# Designing a minibinder against a bacterial Archease domain-containing protein

Target sequence: MKRYRVFDHTADLGIEVFGKTQADLFSRAALALFDLLVEGVDAQTTASTEARKLVIDGADSADLFVNFLREILYLFNGEGFLLTECRIAQIAERRLRADIRGRRYDARKDRVKTEIKAVTYHQAAVVQTARGWQGRVVFDV

Starting binder sequence: MRVRFRKGELEILKDSFKNFEEVKKKYKDSEDIRRAWFHLMQYLKDNQDKLKVGEVLEIKGVRFKVLEKTDDYVVIEDLN

A model of the two together, with the target as the first chain:
Amino acid sequence: MKRYRVFDHTADLGIEVFGKTQADLFSRAALALFDLLVEGVDAQTTASTEARKLVIDGADSADLFVNFLREILYLFNGEGFLLTECRIAQIAERRLRADIRGRRYDARKDRVKTEIKAVTYHQAAVVQTARGWQGRVVFDV
Amino acid sequence: MRVRFRKGELEILKDSFKNFEEVKKKYKDSEDIRRAWFHLMQYLKDNQDKLKVGEVLEIKGVRFKVLEKTDDYVVIEDLN
């Protein structure tokens, strides 16, 4: 079940993501980015996964969100790391720690849906609402 | 490595994508430098007009020097 909305299709790709907590918002946003990036043609895999730890800093919650997603994007674009799990272990206004798991992108099984080149500050926001937390970000494609 | 980026939103995006492939080739054994170049390229999208010639930027622990800035392009070099 998708937990985000796509907006602004003209020149860029934007998403809005909802989470019950700030940690939930960030983990869902990372997974949403990969849902946009890659379509796996084989849902069942025995490939081993790689675990990594991330420490991300930011000047405020929106900057932290952009910096976090930029690191997640780098892992795919730069290293071929296909994110499969994301747990935010700690999160505050200016720092997060995440435990992630992923596997190697395999051109035989995985297919790029969207070529995302950048995470931008355009319309970037992280806000607490009555129902939880909402995040907004625009990607360049 | 020394990289040239044409100024402009579309141009920065295109040149970043192309130049990052060259960065990956040159620095296949240095994840830290590849990661720093990637994040520098993200930074350029929003900050190209703020750059000053001679400025040294530190991105993800790697230093970069702005060598040239004209109306049409910027040239940046890692100090590795």
């Amino acid at each position: 079940m998708k937990r985000y909305r796509v907006f602004d299709h003209t020149a860029d790709l934007g998403i809005e993501v909802f989470g019950k907590t700030q940690a939930d918002l960030f983990s869902r946003a990372a997974l949403a980015l990969f849902d946009l990036l890659v379509e796996g043609v084989d849902a069942q895999t025995t490939a081993s996964t790689e675990a990594r730890k991330l420490v991300i800093d930011g000047a405020d919650s929106a900057d932290l969100f952009v910096n976090f997603l930029r690191e997640i994007l780098y892992l795919f674009n730069g290293e071929g790391f296909l994110l499969t799990e994301c747990r935010i272990a700690q999160i505050a206004e200016r720092r997060l720690r995440a435990d992630i798991r992923g596997r190697r992108y395999d051109a035989r099984k995985d297919r790029v849906k969207t070529e995302i080149k950048a995470v931008t500050y355009h319309q970037a926001a992280v806000v607490q609402t009555a129902r939880g937390w909402q995040g907004r970000v625009v990607f360049d494609v | 490595m020394r990289v040239r980026f044409r100024k402009g939103e579309l141009e920065i995006l295109k040149d970043s994508f192309k130049n990052f492939e060259e960065v990956k080739k040159k620095y296949k054994d240095s994840e830290d430098i590849r990661r720093a170049w990637f994040h520098l390229m993200q930074y350029l999208k929003d900050n190209q007009d703020k750059l000053k010639v001679g400025e040294v930027l530190e991105i993800k622990g790697v230093r970069f020097k702005v060598l040239e800035k004209t109306d049409d392009y910027v040239v940046i070099e890692d100090l590795n």

All structures and outcomes described here come from computer models, and none has been checked in the laboratory.

## The two binding helices

What happens when the starting binder receives F17→Y and R34→A? F17, in helix 1, rests on target E115 and K117, while R34, in helix 2, forms a salt bridge with target E79.

Prediction: Binding is far weaker, and the model cannot place the variant reliably. The added hydroxyl or the lost arginine could be responsible. The starting sequence remains the working design, the best so far and the basis for the next variant.

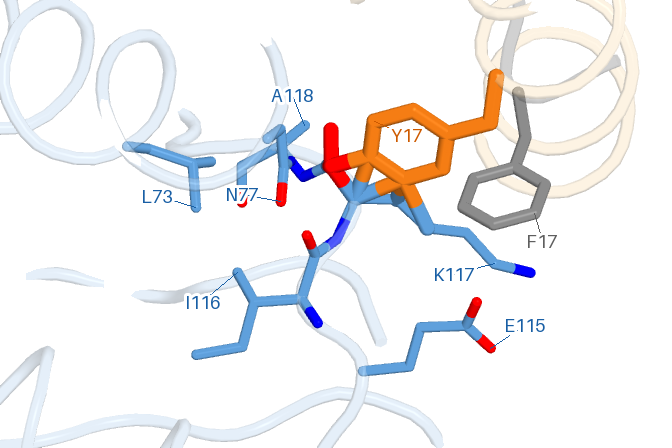
Binder substitution F17→Y near target E115 and K117, with the old side chain gray, the new one orange and target residues blue. Only one of the repeated predictions is pictured each time, with dashes for its possible hydrogen bonds; the description keeps to bonds found in a majority of the models.

How does K45→L affect helix 2? The lysine forms a salt bridge with target D140.

Prediction: The variant binds more tightly and becomes the working design. L45 only grazes target A118 and D140, but binder E31 and R34 now lie against target Y74, and binder D46 against target Y121. Leucine may let the helix settle more closely, outweighing the lost charge pair.

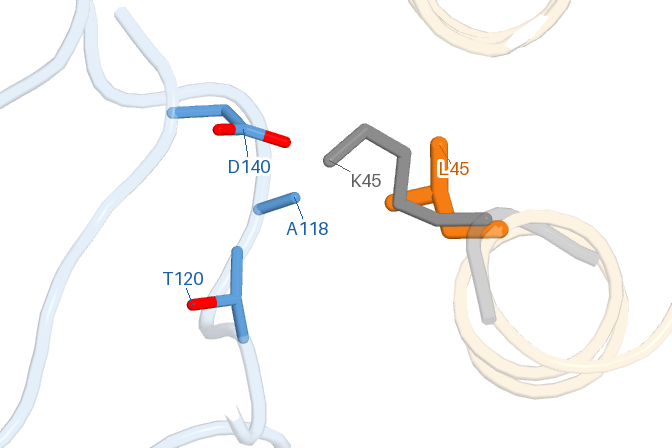
K45→L beside target A118, T120 and D140.

What does F38→L do in the middle of helix 2? The phenyl ring sits against target L73 and Y74.

Prediction: Binding is much weaker, with no dependable placement on the target. Leucine is also hydrophobic, but probably cannot reproduce the ring's broad, flat contact.

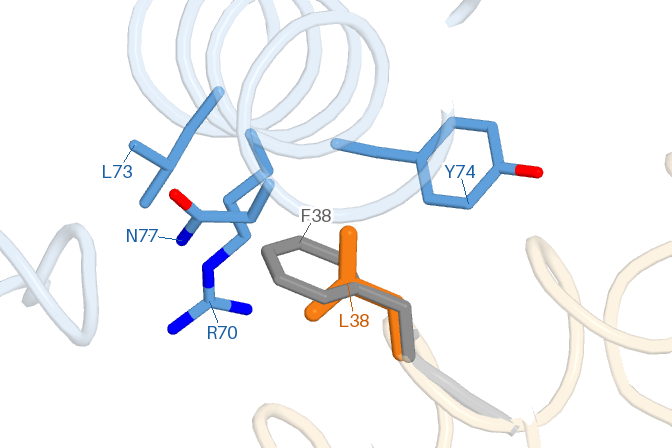
F38→L, overlaid on the earlier design's pose, near target L73 and Y74.

What follows from R34→N? The arginine lies along target Y74 and pairs with target E79.

Prediction: This variant binds more weakly. N34 just brushes Y74 and has no salt bridge, while binder E31 loses its contacts with target R52 and Y74. The shorter side chain seems to loosen this edge of the interface without supplying anything in return.

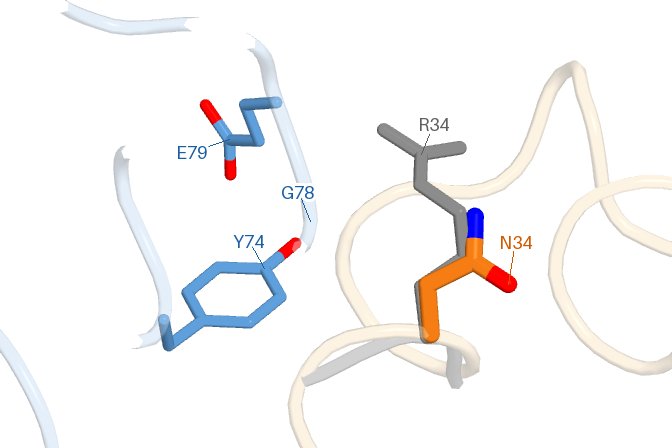
R34→N beside target Y74, G78 and E79.

How do F38→I and L45→H fare together? F38 covers target L73 and Y74, and L45 sits at the fringe of target A118 and D140.

Prediction: Binding weakens sharply, and no reliable complex emerges. Losing the ring is a plausible cause, given the result with leucine at 38, though the histidine may contribute.

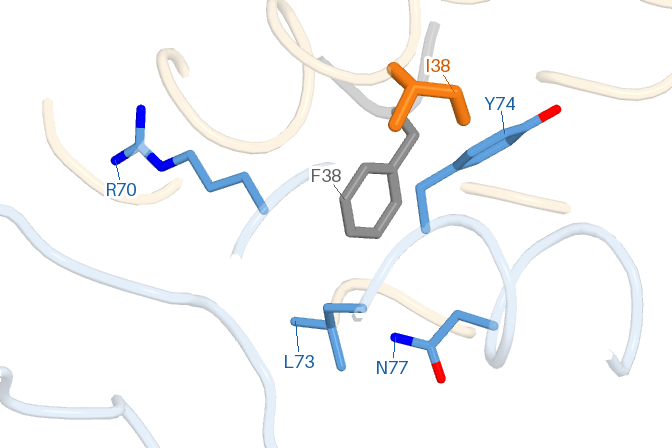
F38→I among target R70, L73, Y74 and N77.

What is the effect of F20→Y with R35→A? F20, in helix 1, rests on target Y74 and G78. R35, in helix 2, also leans on Y74 and forms a salt bridge with target E71.

Prediction: The variant binds far more weakly, and its position is uncertain. Alanine cannot reach E71, and tyrosine's hydroxyl may be awkward to accommodate, but the two effects cannot be separated.

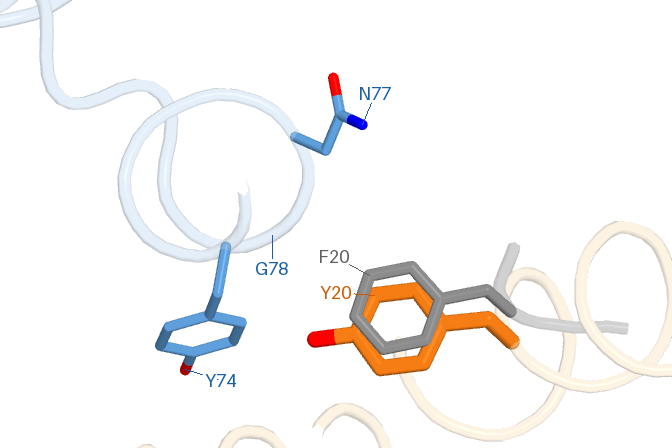
F20→Y near target Y74, N77 and G78.

## The edge around target G78 and E79

What comes of K24→R and E31→D, which both preserve charge? K24 hydrogen-bonds to the backbone of target N77 and touches target G78. E31 forms a salt bridge with target R52, makes a backbone hydrogen bond to target Y74, and contacts both Y74 and the like-charged target E79.

Prediction: Binding is much weaker. R24 keeps the hydrogen bond but leaves G78, and D31 retains only the unfavorable closeness to E79. Binder R34 trades Y74 and E79 for a hydrogen bond to the G78 backbone. Aspartate likely keeps glutamate's repulsion without its useful reach, although R24 may share the blame.

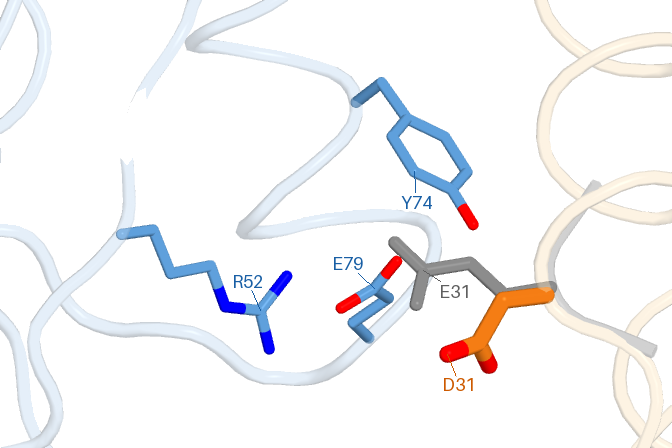
E31→D beside target R52, Y74 and E79.

And E31→L on its own? This replaces the same glutamate, with its links to target R52 and Y74 and its proximity to target E79.

Prediction: Binding is stronger, and the working design now carries L31 and L45. Leucine rests against E79 and gives up the other contacts. Binder R34 again swaps its E79 salt bridge for the G78 backbone. Removing the repulsion while keeping some packing apparently matters more than either lost salt bridge.

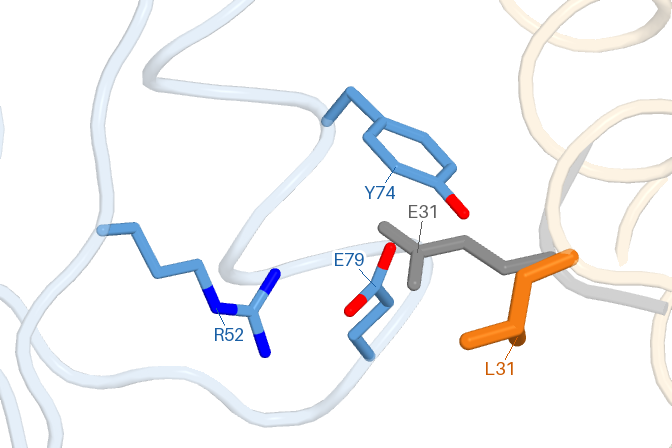
E31→L beside target R52, Y74 and E79.

## Contacts with target Y74 and K117

What do F17→Q and R35→M do as a pair? F17 lies on target E115 and K117. R35 lies on target E71 and Y74, pairing its charge with E71.

Prediction: Binding is far weaker, and the model finds no convincing arrangement. Glutamine lacks the ring's surface and methionine lacks the charge, so either could be costly.

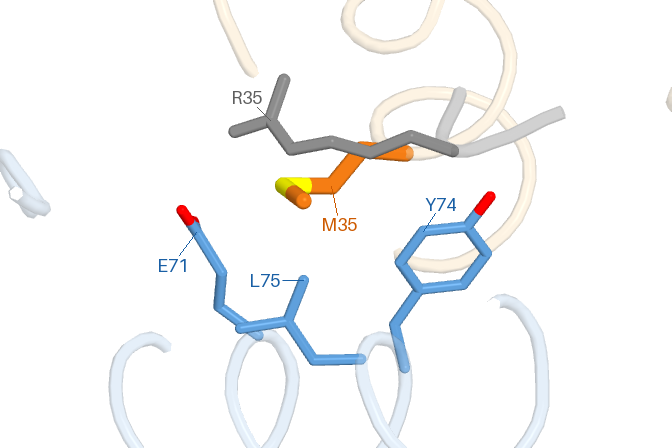
R35→M near target E71, Y74 and L75.

How does the larger ring of F38→W behave? Phenylalanine here contacts target L73 and Y74.

Prediction: The variant binds much more weakly. Yet W38 keeps both contacts, reaches target N77 and hydrogen-bonds to the backbone of target R70. These contacts do not explain the result, though the bulkier ring may strain the fit.

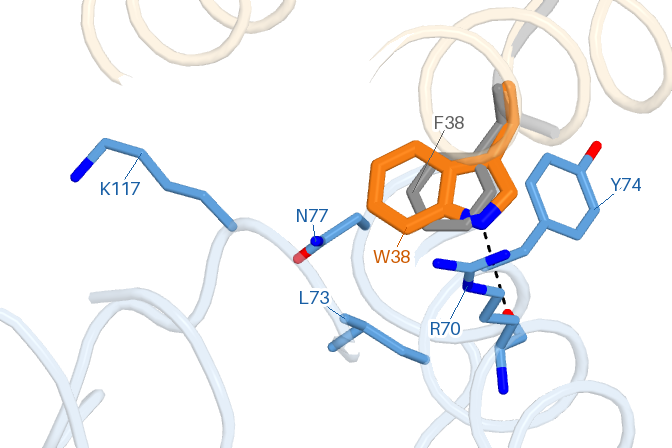
F38→W among target R70, L73, Y74, N77 and K117.

What about F38→M, which puts a flexible chain where the ring meets target L73 and Y74?

Prediction: Binding is far weaker, with no trustworthy pose. Together, the substitutions at 38 suggest that this site selects phenylalanine's particular size and shape.

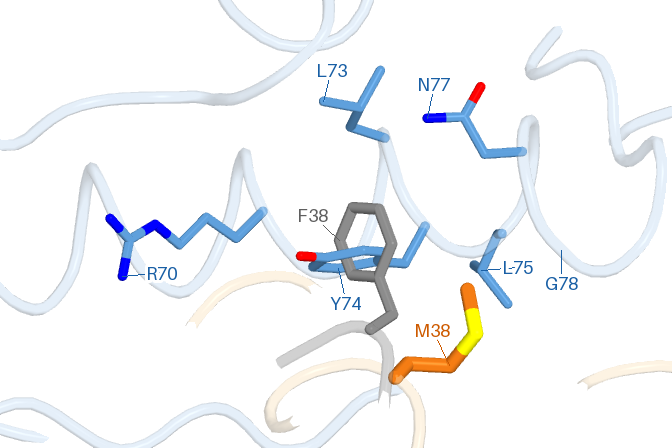
F38→M near target R70, L73, Y74 and N77.

What results from F17→L with D46→N? F17 spans target E115 and K117. D46, in helix 2, forms a salt bridge with target R70 and touches target Y121.

Prediction: The pair makes binding much weaker. L17 reaches only K117, and N46 scarcely meets R70 or Y121. Reduced packing and the lost charge pair may both count.

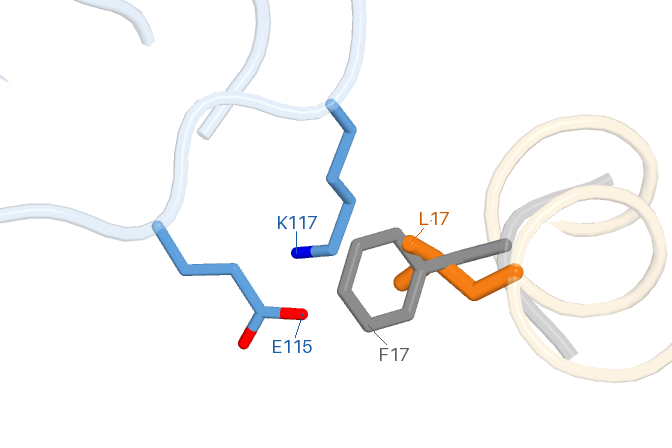
F17→L beside target E115 and K117.

## The binder's framework and helix 1

Do K18→E and V74→I matter? Binder K18 is in helix 1 and binder V74 in strand 4, and neither makes lasting contact with the target.

Prediction: The variant binds more tightly, so both substitutions join the working design. Neither new residue settles against the target, leaving the gain unexplained by contacts. Altered overall charge or packing within the binder is a possibility.

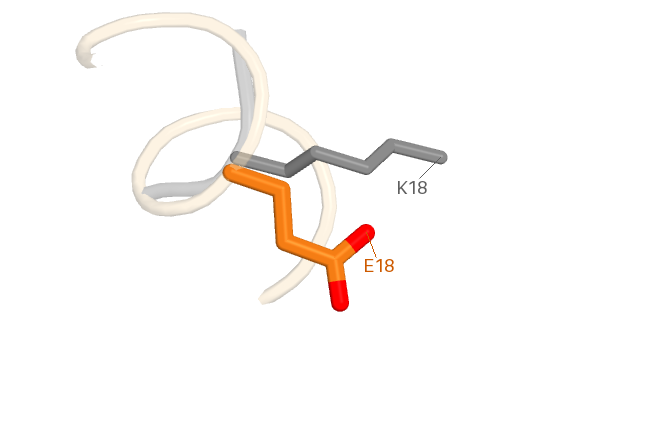
K18→E, with no target residue close enough to be drawn.

How does the binder respond to F20→L and H39→R? F20 sits on target Y74 and G78. H39, in helix 2, lies against target R70 and E71 and hydrogen-bonds to E71.

Prediction: Binding weakens greatly, and the complex cannot be modelled with confidence. Leucine offers less flat surface, and arginine could bring a positive charge close to R70. Either might disrupt the fit.

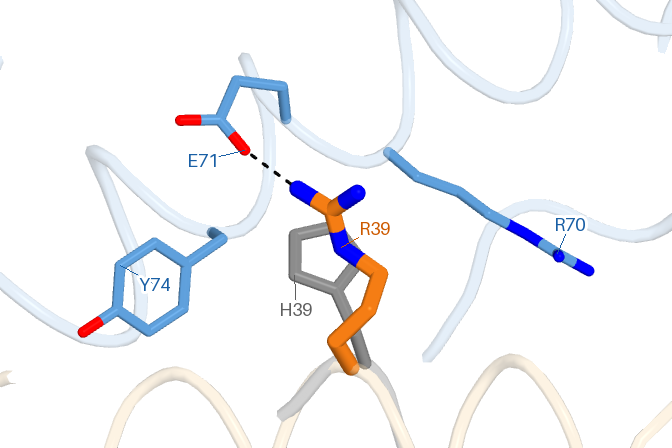
H39→R near target R70, E71 and Y74.

What happens with two amides, F20→Q and L45→N? F20 covers target Y74 and G78, whereas L45 only skims target A118 and D140.

Prediction: This variant binds far more weakly and has no well-defined position. Losing the ring seems the likelier cause, since it makes the closer contact, but asparagine could also destabilize helix 2.

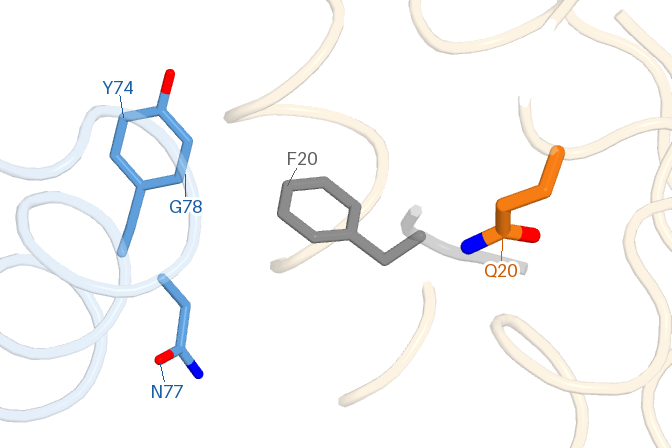
F20→Q, overlaid on the earlier design's pose, near target Y74, N77 and G78.

What is the effect of F17→W with R34→V? F17 rests on target E115 and K117. R34 now touches target Y74 and G78 and hydrogen-bonds to the G78 backbone.

Prediction: Binding is stronger, and both substitutions are carried forward. W17 keeps both partners, while V34 only brushes Y74. Binder F20 gains contact with target N77, and binder H39 stops packing against target E71 but keeps its hydrogen bond. Tryptophan may cover the nonpolar stems of E115 and K117 more fully, and arginine may be easier to spare with its salt bridge already gone. Neither substitution can be credited alone.

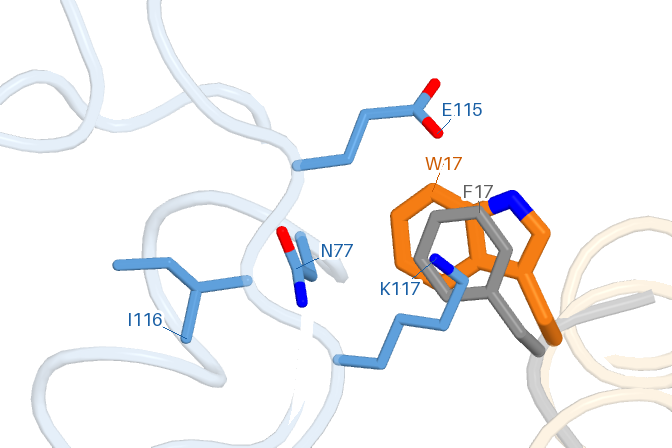
F17→W among target N77, E115, I116 and K117.

## Charges near target R70, E71 and D140

How do R35→K and D46→L fare? R35 pairs with target E71 and lies against both it and target Y74. D46 pairs with target R70 and touches target Y121.

Prediction: Binding is much weaker. K35 keeps the salt bridge and the Y74 contact but no longer packs on E71, and L46 retains only Y121. Binder W17 gains contact with target N77. The lost R70 salt bridge is a reasonable suspect, as it was with asparagine at 46, though neither variant isolates it.

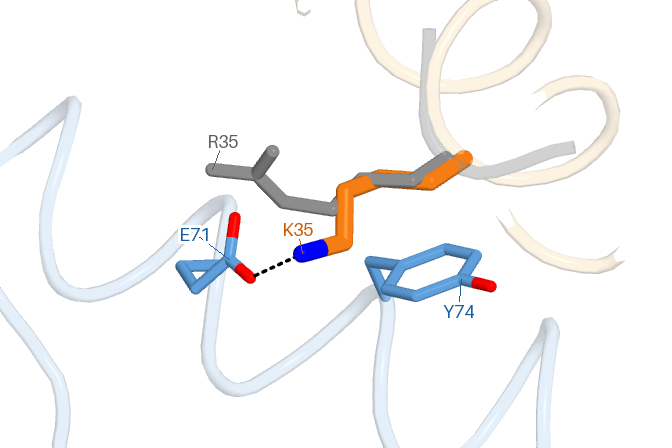
R35→K beside target E71 and Y74.

What do E9→R and F20→G do to helix 1? E9 sits near the like-charged target D140, and F20 contacts target Y74, N77 and G78.

Prediction: The variant binds far more weakly, with no reliable placement. Glycine removes the ring and tends to destabilize helices, which could mask any benefit from reversing the charge at 9.

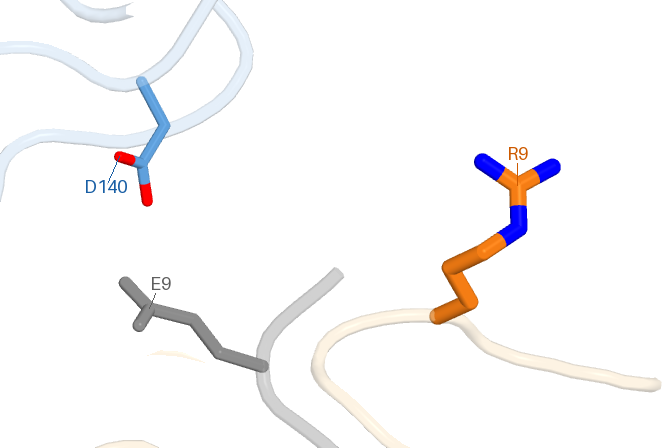
E9→R, overlaid on the earlier design's pose, near target D140.

## The resulting design and what the target favors

The best design overall carries F17→W, K18→E, E31→L, R34→V, K45→L and V74→I. Its predicted binding is far stronger than the starting binder's, and its interface is modelled with confidence.

Final binder sequence: MRVRFRKGELEILKDSWENFEEVKKKYKDSLDIVRAWFHLMQYLLDNQDKLKVGEVLEIKGVRFKVLEKTDDYIVIEDLN

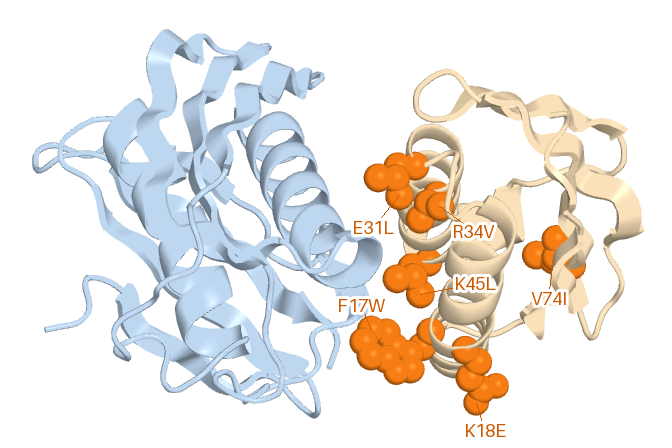
The final complex, with the target pale blue, the binder pale orange and side chains that differ from the start shown as orange spheres.

The predictions favor aromatic rings at three binder positions. The clearest case is F38, on target L73 and Y74, where smaller, larger and more flexible replacements all weaken predicted binding. F20 over target Y74, N77 and G78, and tryptophan or phenylalanine at 17 over target E115 and K117, also appear important, though both positions were only changed alongside others.

Around these rings, the models favor keeping binder R35 and H39 against target E71, and binder D46 paired with target R70. The final interface also retains binder Q42 bonded to the backbone of target K117 and V119, binder K24 bonded to that of target N77, and binder L13 against target K117 and D140. Q42 and L13 were never varied.

At the edges, the predictions favor leucine at binder positions 31 and 45, even at the cost of salt bridges, and accept valine at 34 alongside W17. They argue against an acidic side chain at 31 beside target E79, against asparagine at 34 in the setting tried, and against assuming that a similar residue or an extra contact will preserve the fit.